Client: The target is a carrier domain-containing protein from Actinomycetes, possibly just one domain of it. What is the site like for this nanobody?

Target: METPDVRAVVTGITAEVLGVDPAALHSTNALTDLPTFSSFRIVEIVERVEEELDTEVEASELTPDNLSRLDTLTALFERTLRTSGVPG

Starting nanobody: QVQLVESGGALVQPGGSLRLSCAASGFTVAISSIRWYRQAPGKEREWVAGISAIESEQSYEDSVEGRFTISRDDARNTVYLQMNSLKPEDTAVYYCTKLEIDLGGPIAARYWGQGTQVTVSS

Computed backbone of the complex, before any changes:
């Protein structure tokens, strides 16, 4: 199986949850600038990405800096997979 | 203060049914994402099912899909997991959980209940 494309997964889920076109995500500086952004929607994004990638982000890593932009959110999940994906 | 209390776990025979409850206090279930996890002895905790704050969308791990149903009762501030066609491999402690992220601050927390034991055995 190919390694999952984390950026594609995060982008797709974020667009779906926020109700925006993926192109709108690429043109924004921060997710927090989008009118549909909220605490329960970012929780939904995190949880859906965790389900899709079969991983769990440590709560201490769920910081405003990591959650406010598409690139930092993607990097968060990339690093989470590197530290949690080893069987054993 | 956020609390989750699971109940409804029991010993049942294969093919049986149980309904688990997750009673919540300190937050409103109707506007929350709630997930069920389970952990069998000697194994890692695994996700089982979730119900979304958005449109109450439901999701399930592959091995339970079609057998388990997650739902919520907003009036009782409670989430349920209806488990049908139970199998020995469903034996585990079942936990409900909530992820909280405070937009007014940097603090996030995962809240877990203490768990309820489900045992499927003849």
């Amino acid at each position: 199986m190919e390694t999952p494309d984390v950026r594609a997964v995060v982008t797709g889920i974020t667009a779906e949850v926020l109700g925006v076109d993926p192109a709108a995500l690429h043109s924004t500086n921060a997710l927090t600038d989008l009118p549909t952004f909220s605490s329960f929607r970012i929780v939904e994004i995190v949880e859906r990405v965790e389900e899709e990638l079969d991983t769990e982000v440590e709560a201490s890593e769920l910081t405003p800096d990591n959650l406010s932009r598409l690139d930092t959110l993607t990097a968060l999940f990339e690093r989470t997979l590197r530290t949690s994906g080893v069987p054993g | 203060q956020v609390q989750l209390v699971e109940s409804g776990g029991a010993l049942v025979q294969p093919g049986g049914s149980l309904r688990l409850s997750c009673a919540a206090s300190g937050f409103t279930v109707a506007i929350s994402s709630i997930r069920w996890y389970r952990q069998a002895p000697g194994k890692e905790r695994e996700w089982v099912a979730g119900i979304s704050a958005i449109e109450s969308e439901q999701s399930y791990e592959d091995s339970v899909e079609g057998r388990f149903t997650i739902s919520r009762d907003d009036a009782r501030n409670t989430v349920y997991l209806q488990m049908n066609s139970l199998k020995p491999e469903d034996t585990a402690v079942y936990y409900c959980t909530k992820l909280e992220i405070d937009l007014g601050g940097p603090i996030a927390a995962r809240y877990w209940g203490q768990g309820t034991q489900v045992t499927v055995s003849s």

Consultant: The site is mostly helical, with hydrophobic residues such as Val43, Leu62 and Leu67 beside the acidic Glu44, Glu47, Glu50, Glu51 and Glu56. Numbering is sequential along each chain, with no antibody scheme. The structures here are computed, so every effect on binding is a prediction, not a measurement.

Client: With the starting nanobody as parent, what does L103Y in CDR3 do?

Consultant: Predicted binding is essentially unchanged. Leu103 rests against the target's Phe37 and Ser39. Tyrosine keeps Phe37, reaches Thr32 and Pro64, and makes a backbone hydrogen bond to Ser39. This spot seems to accept either side chain, and the parent stays.

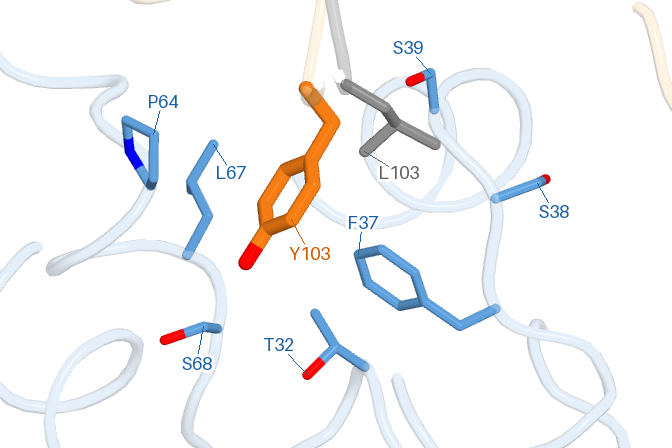
L103Y, with the old side chain gray, the new one orange, and target residues including Thr32, Phe37, Ser39 and Pro64 blue. Dashes in these pictures mark polar contacts in a single prediction; only those that persist from model to model count as bonds in the text.

Client: What about E57R+R110Y?

Consultant: Predicted affinity holds about level, so neither is kept. In CDR2, Glu57's salt bridge to target Arg48 gives way to an arginine that lies against that like charge and pairs with Glu51. In CDR3, Arg110 had salt bridges to target Glu50 and Glu56 and a hydrogen bond to the Val57 backbone; tyrosine only leans on Ala59. A gain and a loss may be cancelling.

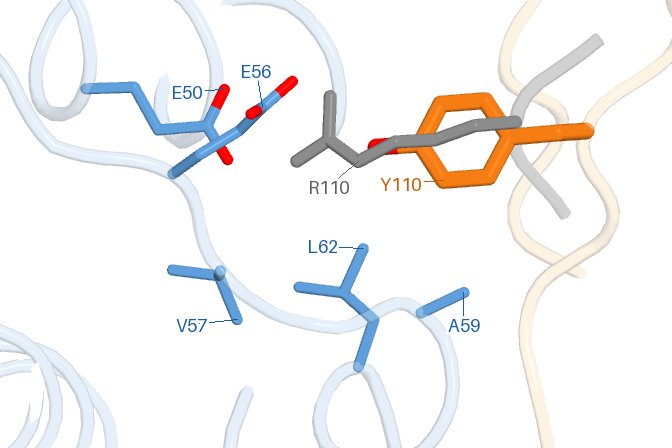
R110Y with target Glu50, Glu56, Val57 and Ala59.

Client: And L99I+R110K, both in CDR3?

Consultant: Predicted binding is greatly reduced. The parent's Leu99 nestles against target Val43, Val46, Glu47 and Leu62, while Arg110 holds two glutamates. This design has no reliable bound structure. Hydrophobicity and charge are conserved, so shape or reach may matter, though I cannot say at which position.

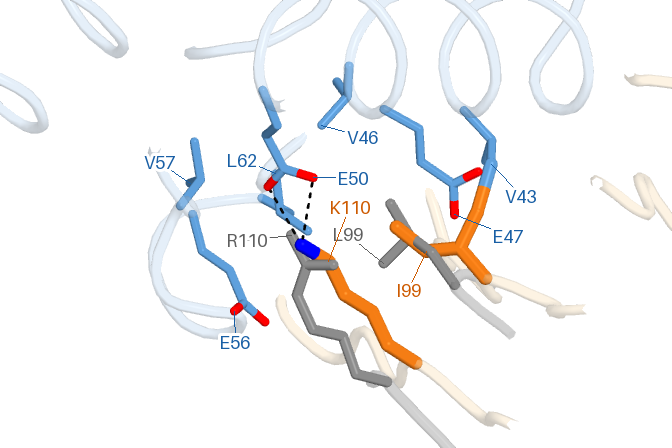
L99I+R110K with target Val43, Val46, Glu50, Glu56 and Leu62.

Client: How does I31V in CDR1 fare?

Consultant: It leaves predicted binding about the same. Both side chains only graze target Phe40, so the missing carbon probably contributes little. The parent keeps Ile31.

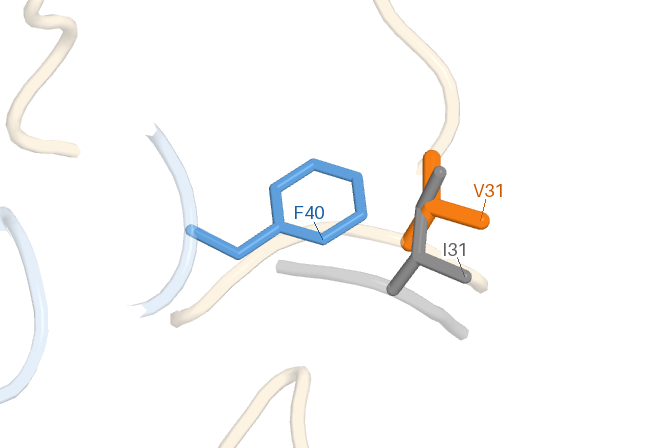
I31V beside target Phe40.

Client: What happens with E57D?

Consultant: Predicted affinity is practically unchanged, and the parent stands. The shorter aspartate loses the salt bridge to target Arg48, while binder Ala53 picks up contact with target Phe40. That bridge appears dispensable.

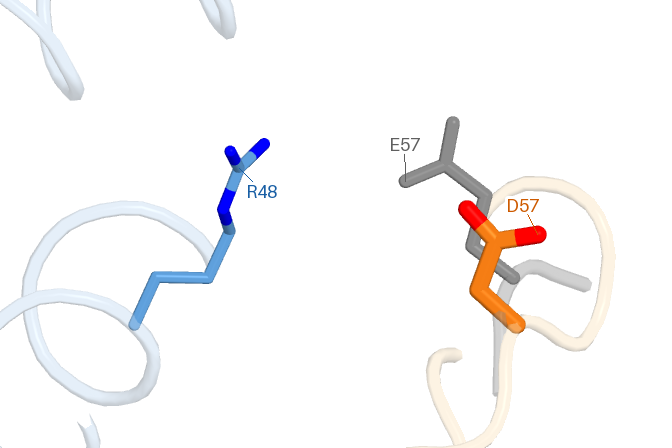
E57D beside target Arg48.

Client: And A109G in CDR3?

Consultant: Predicted affinity decreases sharply, with no dependable pose. Ala109 merely brushes target Ala59, so contacts do not explain it. Glycine may loosen the loop that positions the binder's neighbouring Ala108 and Arg110.

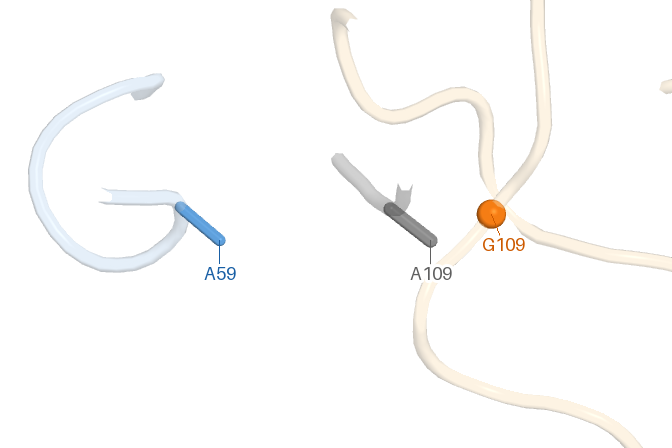
A109G beside target Ala59.

Client: What does L99V do?

Consultant: Predicted binding is strongly reduced, and the nanobody cannot be placed with confidence. Valine is shorter and branches next to the backbone, so it probably cannot fill leucine's space among target Val43, Val46 and Leu62.

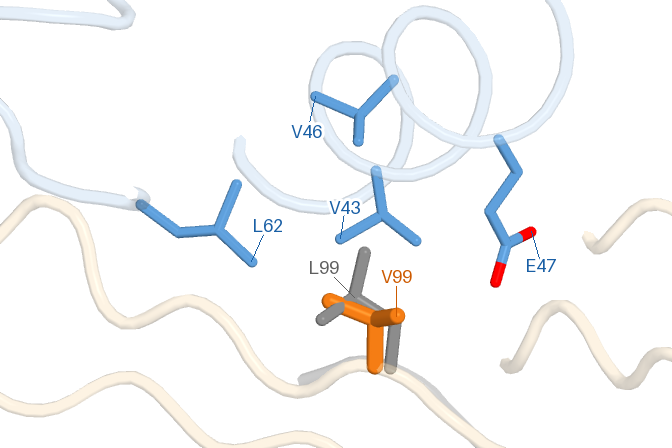
L99V with target Val43, Val46, Glu47 and Leu62.

Client: How about I101E, further along CDR3?

Consultant: There is a large decrease in predicted affinity. Ile101 sits against target Ile42, Val43 and Leu67, and no trustworthy complex emerges with glutamate. Burying a charge on that oily patch, near an already acidic surface, is likely costly.

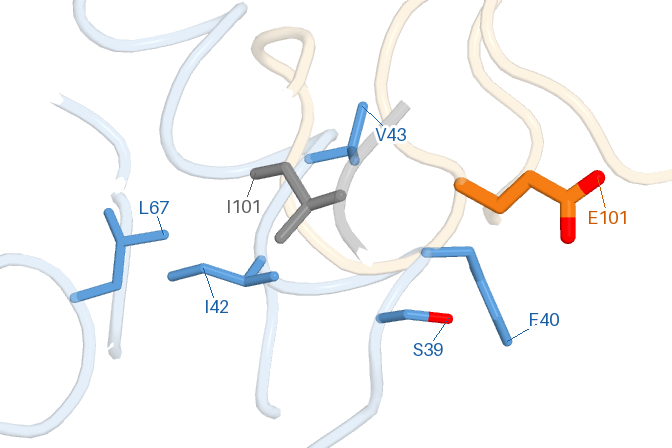
I101E laid onto the parent's pose, with target Ile42, Val43 and Leu67.

Client: And I54V+R110Y?

Consultant: Predicted binding is much reduced, leaving the parent in place. Ile54 in CDR2 normally contacts target Arg41 and Glu44, but the new contacts are uncertain. Trimming it while removing Arg110's salt bridges may weaken two supports at once.

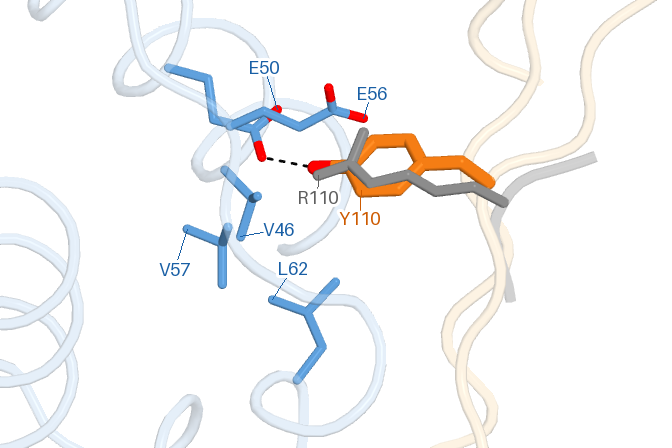
R110Y with target Val46, Glu50, Glu56, Val57 and Leu62.

Client: What does E57R do alone?

Consultant: Predicted affinity increases, and this design becomes the parent. Arg57 trades the salt bridge with target Arg48 for packing against it, despite their like charges. Arginines can stack, and replacing an acid with a base may suit this acidic face overall. The comparison also suggests that R110Y cancels this benefit in the earlier pair.

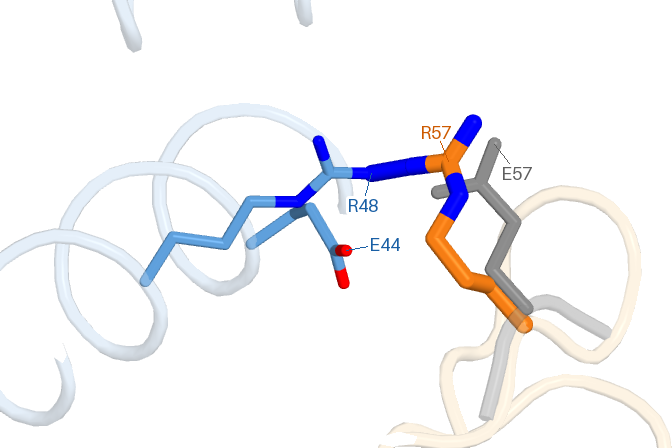
E57R with target Glu44 and Arg48.

Client: On that parent, what about T28S+S52K?

Consultant: Predicted binding is improved, and both mutations carry forward. Position 28 in CDR1 has no steady target contact either way. In CDR2, Ser52's hydrogen bond to target Glu44 is replaced by a lysine lying along Glu44 and Glu47 and pairing with Glu51. That is a plausible cause, although the two mutations are not separated.

Elsewhere, binder Tyr37 takes over from Arg45 at target Glu56, and binder Arg110 loses its bridge to target Glu50.

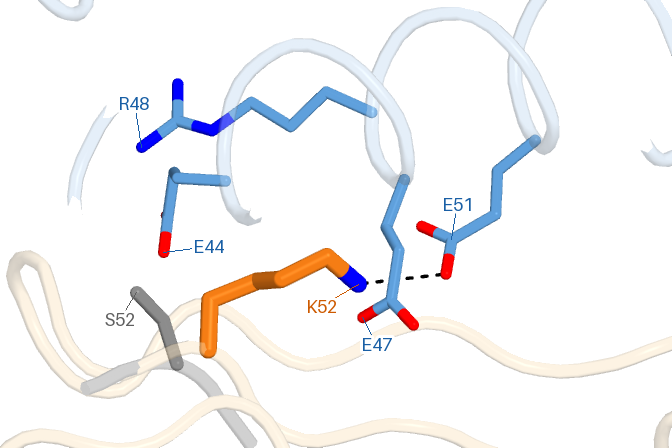
S52K with target Glu44, Glu47, Arg48 and Glu51.

Client: And G104D+G105V in CDR3?

Consultant: Predicted affinity increases, making this the new parent. Gly105 only skimmed target Pro64, and neither new residue touches the target steadily, so direct contacts give no explanation. Replacing two glycines might restrain the loop. Elsewhere, binder Lys52 gains a salt bridge to target Glu47, and binder Arg45 displaces Tyr37 at target Glu56.

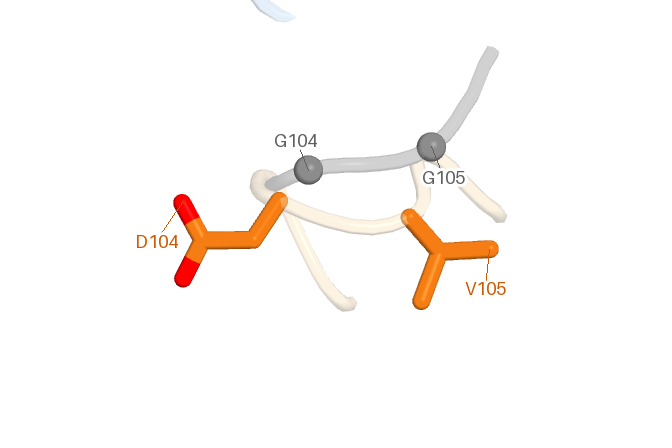
G104D+G105V, with no target residue near enough to draw.

Client: How does S33W+I54Y do?

Consultant: Predicted binding is heavily reduced, with no credible pose. In the parent, Ser33 of CDR1 hydrogen-bonds to target Glu47, and Ile54 meets target Arg41 and Glu44. One or both aromatic rings may be too bulky this close to the helix.

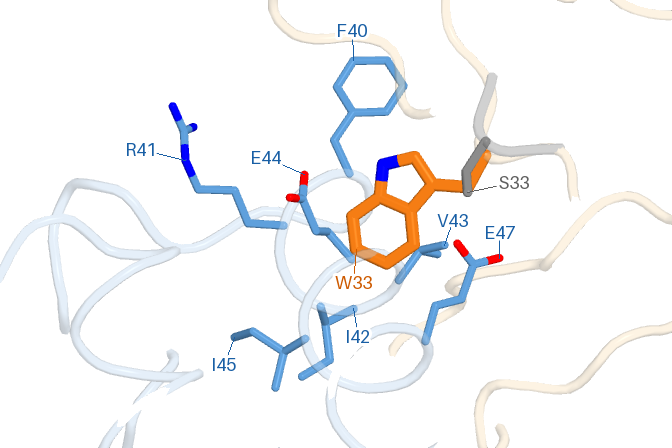
S33W laid onto the parent's pose, with target Phe40, Val43, Glu44 and Glu47.

Client: What about K52S+R110Y?

Consultant: Predicted affinity decreases steeply. Ser52 gives up lysine's bridges to target Glu47 and Glu51 and hardly reaches Glu44. Tyr110 exchanges arginine's hold on target Glu50, Glu56 and Val57 for contact with Ala59. Binder Arg57 now pairs with target Glu51, apparently too little to make up for two lost positive charges.

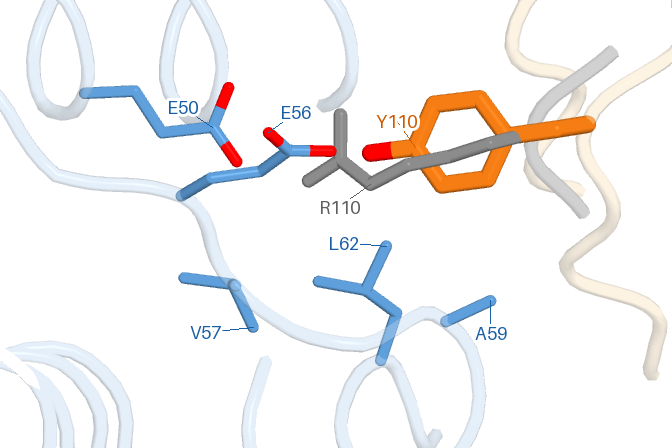
R110Y with target Glu50, Glu56, Val57 and Ala59.

Client: And A108R in CDR3?

Consultant: Predicted binding is reduced by a wide margin. Arginine keeps alanine's contact with target Leu62 and adds Thr63. However, binder Leu103 loses target Pro64 and Leu67, and binder Pro106 also leaves Pro64. The long side chain seems to pry the loop off the hydrophobic patch, so where a positive charge goes probably matters.

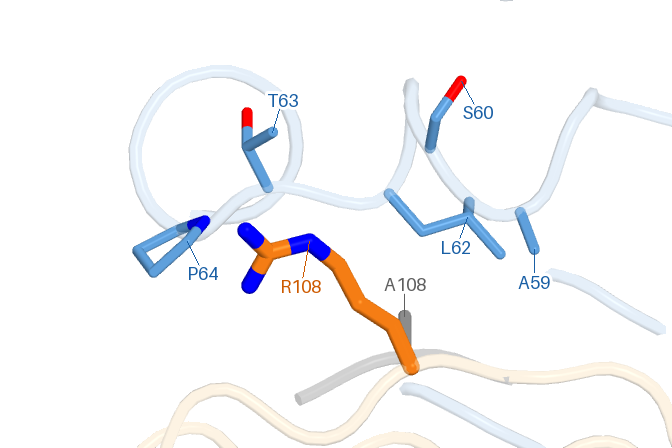
A108R with target Ala59, Leu62, Thr63 and Pro64.

Client: What comes of R35A+R110N?

Consultant: A large decrease in predicted affinity. The parent's Arg35 in CDR1 forms salt bridges with target Glu47, Glu50 and Glu51, and its Arg110 with Glu50 and Glu56. No convincing complex remains, probably because short, neutral replacements cannot sustain that network.

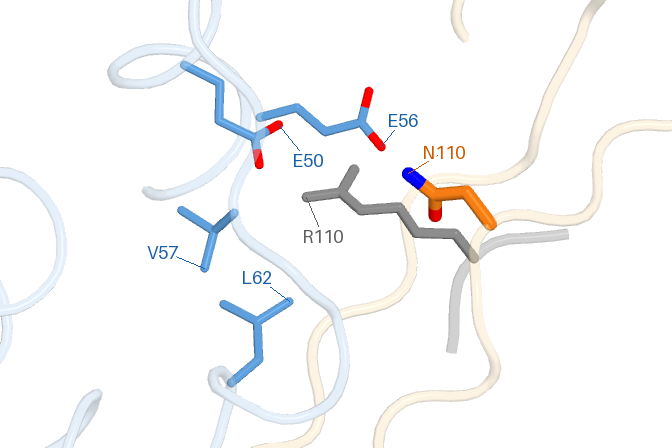
R110N laid onto the parent's pose, with target Glu50, Glu56 and Val57.

Client: How about I31W+S33R?

Consultant: Predicted binding is severely reduced, and the pose is unresolved. A glancing contact with target Phe40 and a small hydrogen-bond donor to Glu47 both give way to large side chains. Crowding may outweigh any attraction from arginine, but either mutation could be responsible.

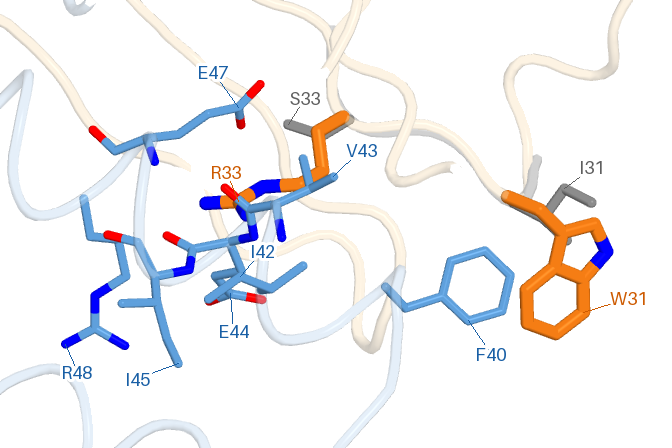
I31W+S33R laid onto the parent's pose, with target Phe40, Val43, Glu44 and Glu47.

Client: And R35G+L99H?

Consultant: Predicted affinity decreases greatly, without a reliable structure to inspect. Glycine removes the arginine facing the target's glutamates, while histidine puts a polar ring where leucine meets target Val43, Val46 and Leu62. Both charge pairing and hydrophobic fit probably suffer.

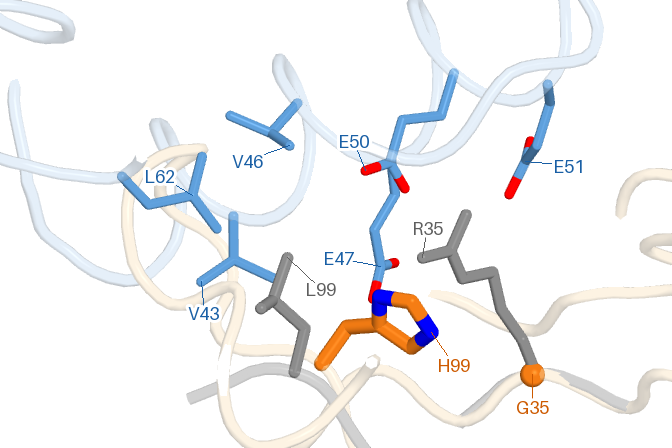
R35G+L99H laid onto the parent's pose, with target Val43, Glu47, Glu50, Glu51 and Leu62.

Client: What does R57Y+I101M do?

Consultant: Predicted binding is far reduced. Tyr57 still lies against target Arg48, and Met101 keeps isoleucine's partners while adding target Leu62. Other contacts shift both ways, with the binder's Arg45, Leu99 and Leu103 losing target Glu56, Val46 and Pro64, respectively. Lost charge or methionine's flexibility might contribute, but the contacts do not clearly explain so large a drop.

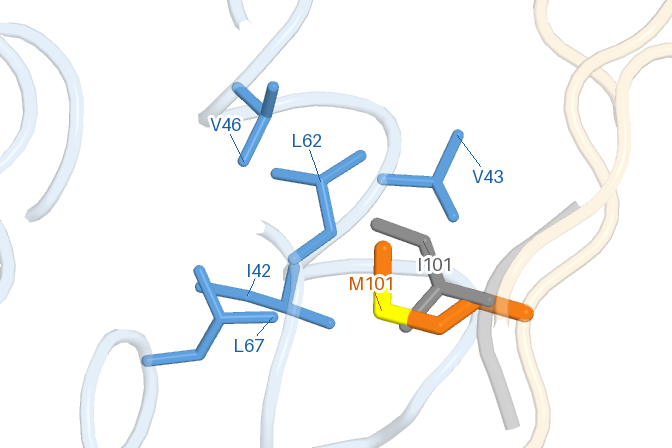
I101M with target Ile42, Val43, Leu62 and Leu67.

Client: Which design is best overall?

Consultant: The parent carrying T28S+S52K+E57R+G104D+G105V. Its predicted binding is greatly improved over the start, and its interface is modelled with confidence.

Final nanobody: QVQLVESGGALVQPGGSLRLSCAASGFSVAISSIRWYRQAPGKEREWVAGIKAIESRQSYEDSVEGRFTISRDDARNTVYLQMNSLKPEDTAVYYCTKLEIDLDVPIAARYWGQGTQVTVSS

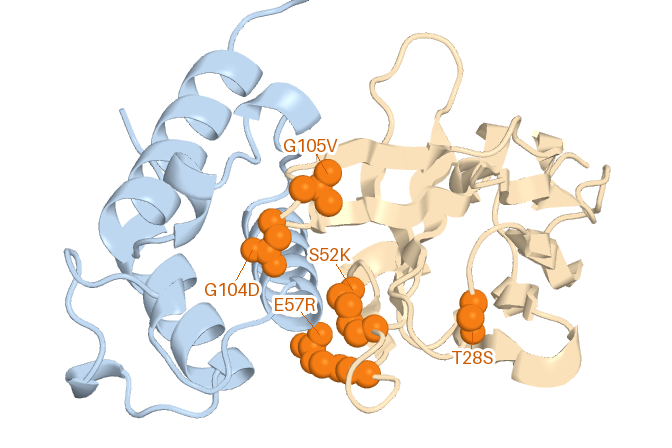
The final complex, target pale blue and binder pale orange, with side chains that differ from the start as orange spheres.

Client: So what does this target want from a binder?

Consultant: The predictions favor long, positive side chains facing its glutamates: binder Arg35 and Lys52 around target Glu47 and Glu51, and binder Arg110 across target Glu50 and Glu56. The framework's Arg45 and Trp47 border that network. At binder position 57, arginine is preferred to an acid, even beside target Arg48.

They also favor closely fitting aliphatic residues in CDR3, with Leu99 and Ile101 covering the patch around target Val43, Leu62 and Leu67. Binder position 103 accepts leucine or tyrosine, and 31 isoleucine or valine. Keep alanine at 108 and 109, and the Asp104 and Val105 pair, which may help through loop shape.

In the binder, avoid shortening Leu99, putting an acid at 101, a long side chain at 108, glycine at 109 or tyrosine at 110. Bulky replacements for Ser33 and Ile54, and removal of Arg35, also look unfavorable for predicted binding, though that evidence comes only from paired mutations.